Side-chain swaps in a nanobody against a DjlA domain protein

The target was the co-chaperone DjlA N-terminal domain-containing protein from Rhodobacterales.

Target sequence: MFSELLTRLTQPRPLPLPDTDARLALAALLVRVAKSDNNFAFEEVRQIDRILAERYGLSPVAAAKLRAQAQKMEPQAPATADFARSVKAAVPYADRSAVVAALWSVIVSDGAEKPEEAVVLAEIAGVLGVSTEDLEKG

Starting nanobody, numbered sequentially along the chain: QVQLVETGGGLVQPGGSLKLSCAASGSSFSKYSTGWYRQAPGKQRELVATMNTYGQTYSEDSVKGRFTISRDNAKNTVYLQMNSLKPEDTAVYYCNADNVYRPGSDYWGQGTQVTVSS

All structures and changes in binding described here were computed, and none was measured.

The first mutant was D98E+V100Y+P103I, all in the binder's CDR3. D98 had formed a salt bridge with target R50. V100 had rested against target R50, I51 and E54, with a backbone hydrogen bond to Q47, and P103 had touched target S105 and V108. The mutant's affinity was estimated to be lower than that of the starting design, which remained the running best. It could not be placed reliably on the target, and no single swap could be blamed.

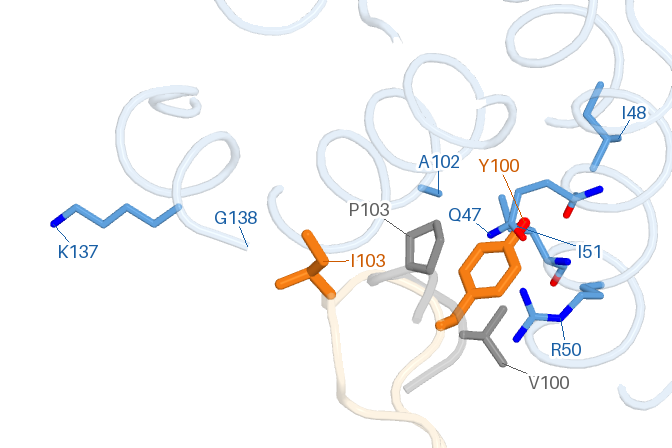
V100Y and P103I laid onto the earlier pose near target Q47, R50, I51 and K137, with old side chains gray, new ones orange and target residues blue. Throughout, dashed lines are the polar contacts of just the one model drawn; only those that persist from model to model count as bonds in the text.

N52L+D98E+V100Y combined two of those swaps with one in CDR2, where N52 had leaned on target E54 and hydrogen-bonded to its backbone. The predicted verdict was that binding worsened. Again no dependable complex emerged. Suspicion fell on the shared pair, D98E+V100Y, although neither mutant isolated it.

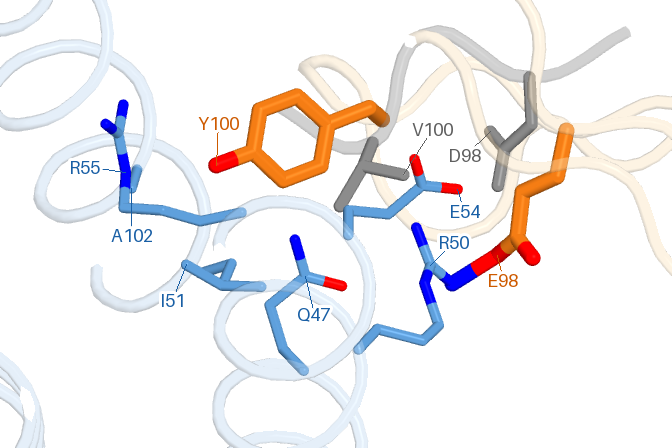
V100Y and D98E beside target Q47, R50, I51 and E54.

Y54K replaced a CDR2 tyrosine that had only grazed target E54, R55 and D95. In the calculation, it appeared to boost binding, and it joined the running best. The lysine hydrogen-bonded to the backbone of target R55. A flexible side chain ending in an amine probably reached this carbonyl, at the end of a helix, more easily than a rigid ring could.

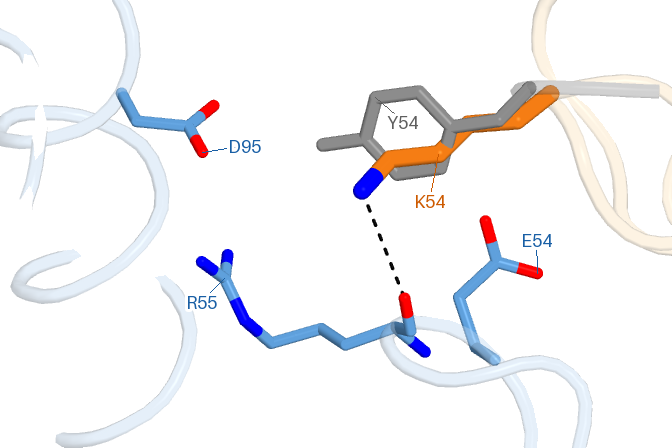
Y54K beside target E54, R55 and D95.

Y101K put a lysine in CDR3, where the tyrosine had lain against target A102. Affinity was estimated to be far lower than that of the running best, and the swap was dropped. No credible pose was found. In this version of the loop, trading a ring for a charge beside a nonpolar helix surface may have been costly.

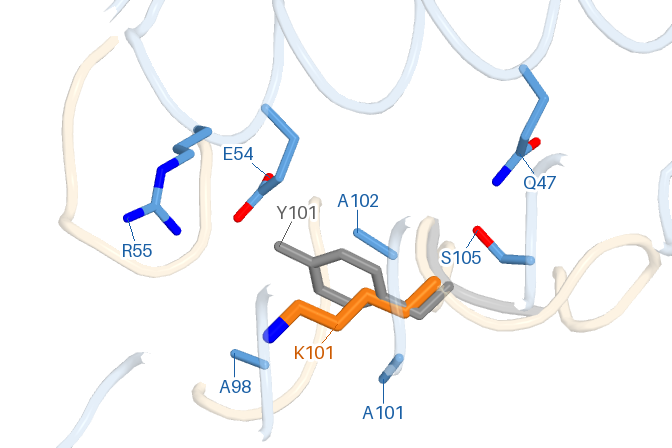
Y101K near target A98, A101, A102 and S105.

S33L+Y58N changed CDR1 and CDR2 together. In the running best, S33 had only brushed target E54, while Y58 had covered target S59 and P60. Predicted binding held about steady, and the pair was not kept. L33 still made little contact, whereas N58 touched target S59 and hydrogen-bonded to the backbone of G57 and S59. The new polar contacts may have roughly repaid the loss of ring packing against the proline.

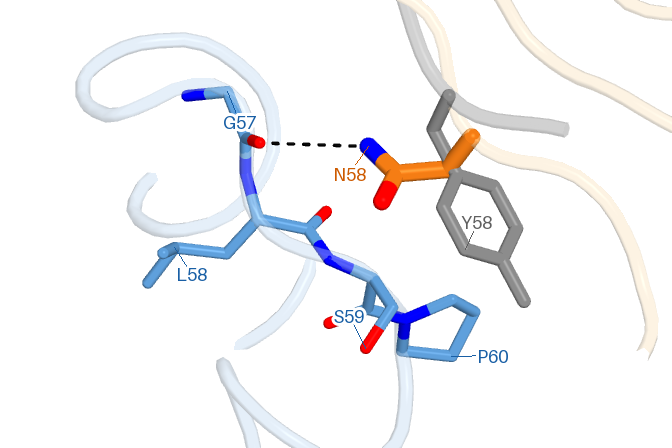
Y58N beside target G57, L58, S59 and P60.

N52S shortened the CDR2 residue that had contacted target E54 and bonded to its backbone. In the model, the swap appeared to compromise binding severely, and it was discarded. With no trustworthy structure to inspect, one plausible reading was that serine, though still polar, was too small to fill the space against the target helix.

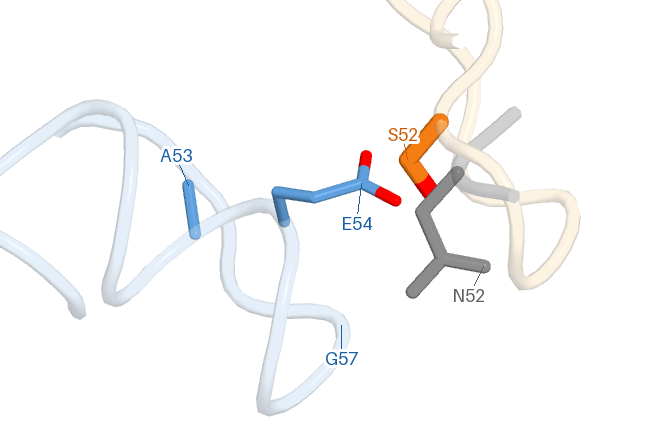
N52S beside target A53, E54 and G57.

S33D+D98N added an acid at binder position 33, which had lightly touched target E54, and removed the acid paired with target R50. Estimated affinity fell far below that of the running best, which stayed unchanged. The mutant had no well-defined pose. Repulsion from target E54 and loss of the R50 salt bridge were both reasonable explanations, but their effects could not be separated.

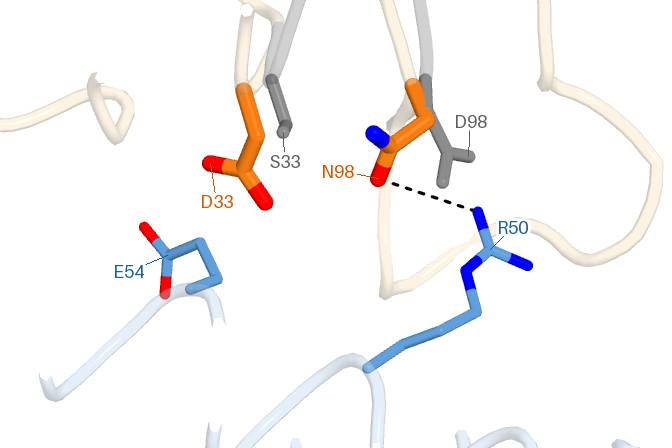
S33D and D98N with target R50 and E54.

N52L+P103I placed branched nonpolar side chains in two loops. N52 had bonded to the backbone of target E54, and P103 had sat against target S105, V108 and S109. The computed verdict was improved binding, and this mutant became the running best.

The binder shifted on the target. L52 lay against target A53, E54 and G57. I103 met target A101, W104 and K137, and its backbone hydrogen-bonded to those of E136 and G138. Unlike proline, isoleucine has a backbone NH to donate, which may have helped. Binder Y32 and Y37 gained hydrogen bonds to target G138 and R46, respectively, while K54 and V100 lost theirs to target R55 and Q47. The credit belonged to the two swaps jointly.

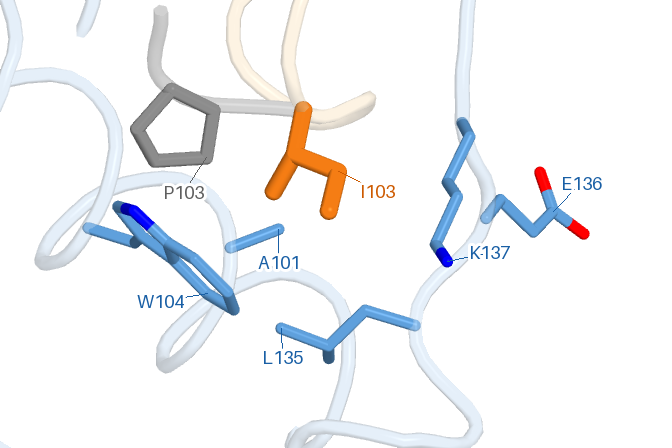
P103I near target A101, W104, E136 and K137, with the old binder laid onto the new pose.

V100Y was then made alone, enlarging the valine that had nestled against target R50, I51 and E54. The modelling indicated a large loss of binding, so valine stayed. No convincing arrangement of the two proteins was obtained. The ring may have been hard to accommodate with the rest of CDR3 as it then stood.

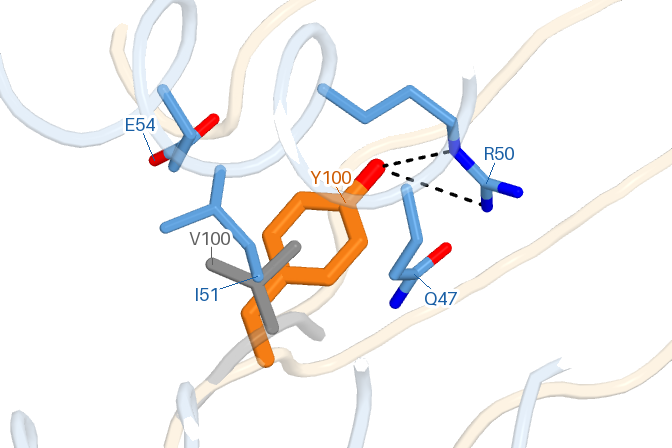
V100Y among target Q47, R50, I51 and E54.

Y32K replaced the CDR1 tyrosine that had hydrogen-bonded to the backbone of target G138. The mutant's affinity was estimated to be much lower than that of the running best, and it was set aside. Its position on the target was uncertain. Lysine can also donate hydrogen bonds, so the loss suggested that the ring's shape, or its support of neighboring loops, mattered.

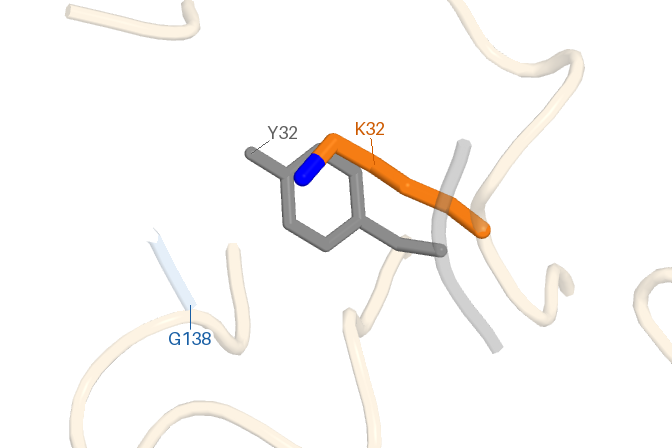
Y32K beside target G138.

V100I added a single carbon to the valine touching target R50, I51 and E54. Predicted binding worsened, and the swap was not retained. Isoleucine kept the contacts with target I51 and E54 but lost R50. Elsewhere, binder T53 gained contact with target E54, while binder S105 and W108 drew away from target G138 and R46. The altered shape seemed to disturb packing well beyond its own site.

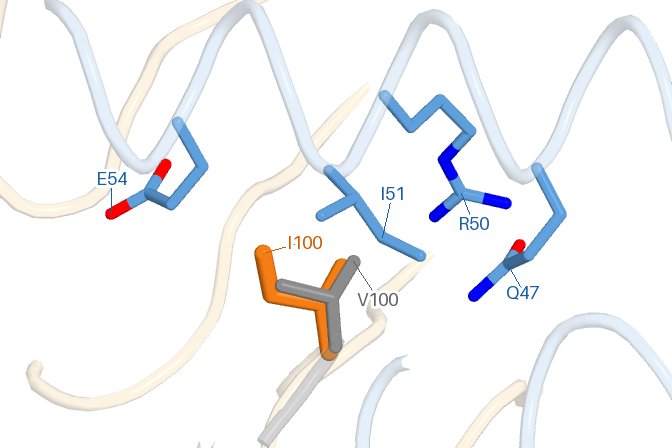
V100I among target Q47, R50, I51 and E54.

R102I removed a well-connected CDR3 arginine. It had lain along target E136, K137 and G138, forming a salt bridge with the first and hydrogen bonds to the backbone of the other two. By the calculation, the swap appeared to strengthen binding, and it entered the running best.

I102 still rested on target E136 and K137. Binder K31 took over the salt bridge to E136, and the V100 backbone bonded to target S105, although binder Y32, S105 and Y107 all lost hold of target G138. The arginine's charge was probably dispensable because another residue could supply it.

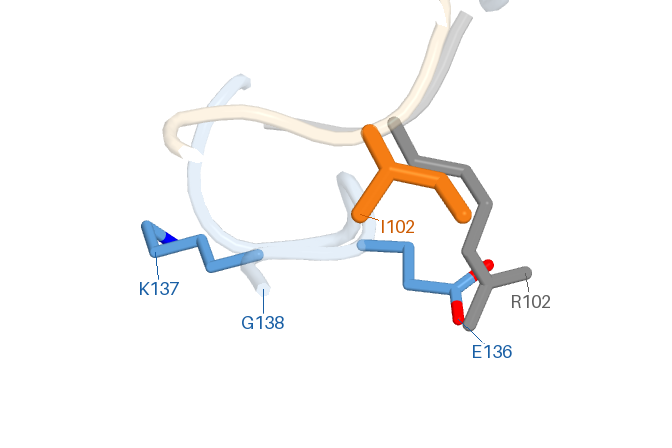
R102I beside target E136, K137 and G138.

L52N+T53P restored the original asparagine in CDR2 and placed a proline next to it. L52 had touched target A53, E54 and G57, and T53 had hydrogen-bonded to E54 through both backbone and side chain. Affinity was estimated to be far below that of the running best, and neither swap was kept. There was no reliable pose. Proline lacks both threonine's hydroxyl and its backbone NH, so the grip on target E54 was probably lost, though removing leucine may also have contributed.

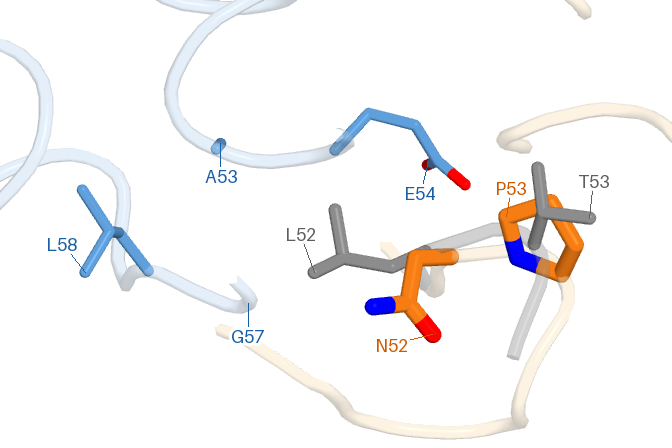
L52N and T53P laid onto the earlier pose, near target A53, E54, G57 and L58.

D98E+V100Y+Y101K reworked the middle of CDR3. D98 had paired with target R50, V100 had contacted target R50, I51, E54 and S105, and Y101 had rested on target A98 and A102. The predicted verdict was that binding improved, and all three swaps passed into the running best.

E98 preserved the salt bridge, Y100 lay against target I51, E54 and A102, and K101 touched target A98. Target R46 lost its polar links to binder Y37, N96 and D106, though Y37 now packed against it. V100Y and Y101K had each been very harmful alone in earlier predictions. Here Y100 took over the A102 contact from position 101, suggesting that removing one ring made room for the other. The longer acid or the swaps adopted in between could also have been responsible.

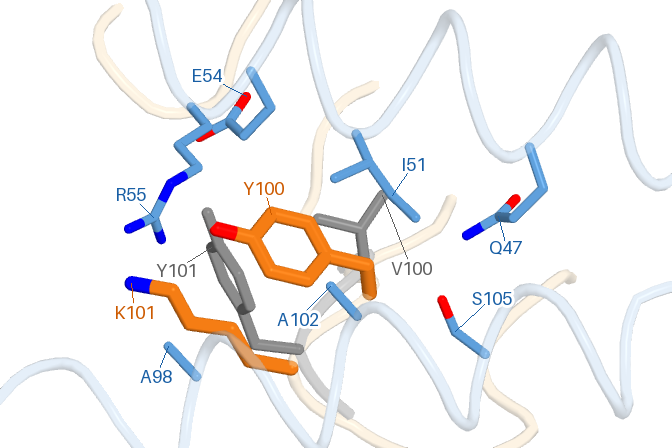
V100Y and Y101K near target I51, E54, A98 and A102.

I102F introduced a ring where the binder's isoleucine had touched target E136 and K137. In the model, it appeared to weaken binding greatly, and isoleucine was retained. The complex could not be modelled with confidence. Since the long but flexible arginine had been accommodated here, the difficulty was perhaps the ring's width and rigidity.

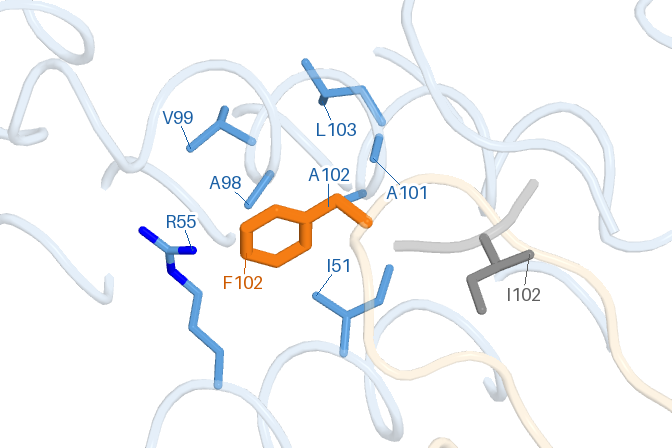
I102F laid onto the earlier pose, with target I51, R55, A98 and A102.

K101W replaced the binder lysine that had rested on target A98. Estimated affinity was far lower than that of the running best, and the swap was rejected. Tryptophan also touched A98, while binder E98 gained a hydrogen bond to target Q47 and I103 reached target L135. These contacts did not explain the loss.

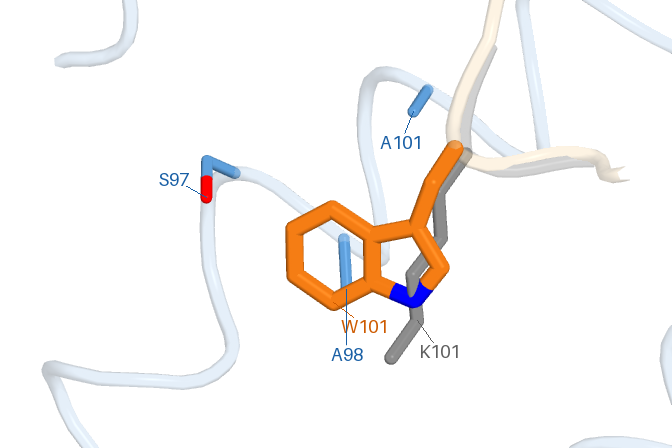
K101W beside target S97, A98 and A101.

The best design overall carried N52L+Y54K+D98E+V100Y+Y101K+R102I+P103I. It was predicted to bind far better than the starting nanobody, and its interface was modelled with confidence.

Final sequence: QVQLVETGGGLVQPGGSLKLSCAASGSSFSKYSTGWYRQAPGKQRELVATMLTKGQTYSEDSVKGRFTISRDNAKNTVYLQMNSLKPEDTAVYYCNAENYKIIGSDYWGQGTQVTVSS

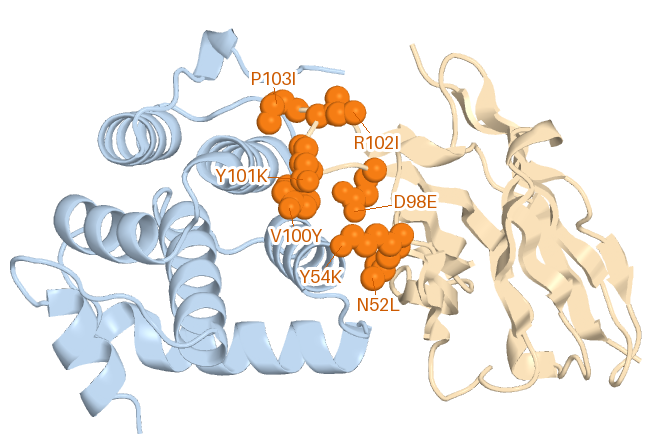
The whole final complex, with the target pale blue, the binder pale orange and side chains that differ from the start as orange spheres.

In CDR2, the predictions favored leucine at 52 against target A53, E54 and G57, threonine at 53 bonding to E54, and lysine over tyrosine at 54, although that lysine's hydrogen bond did not persist. Binder Y58, helped by framework L47 and T50, covered the target loop around P60. Charges were matched, with binder E98 and D106 facing target R50 and binder K31 facing target E136. In CDR3, the favored arrangement was tyrosine at 100 together with glutamate at 98 and lysine at 101, followed by isoleucines at 102 and 103 against the end of the target chain, where 103 also paired through its backbone.

The predictions argued against serine at 52, lysine at 32, isoleucine at 100, tryptophan at 101 and phenylalanine at 102, and against the pairs S33D+D98N and L52N+T53P. They also disfavored V100Y or Y101K made alone, which suggested that neighboring CDR3 side chains were best chosen together.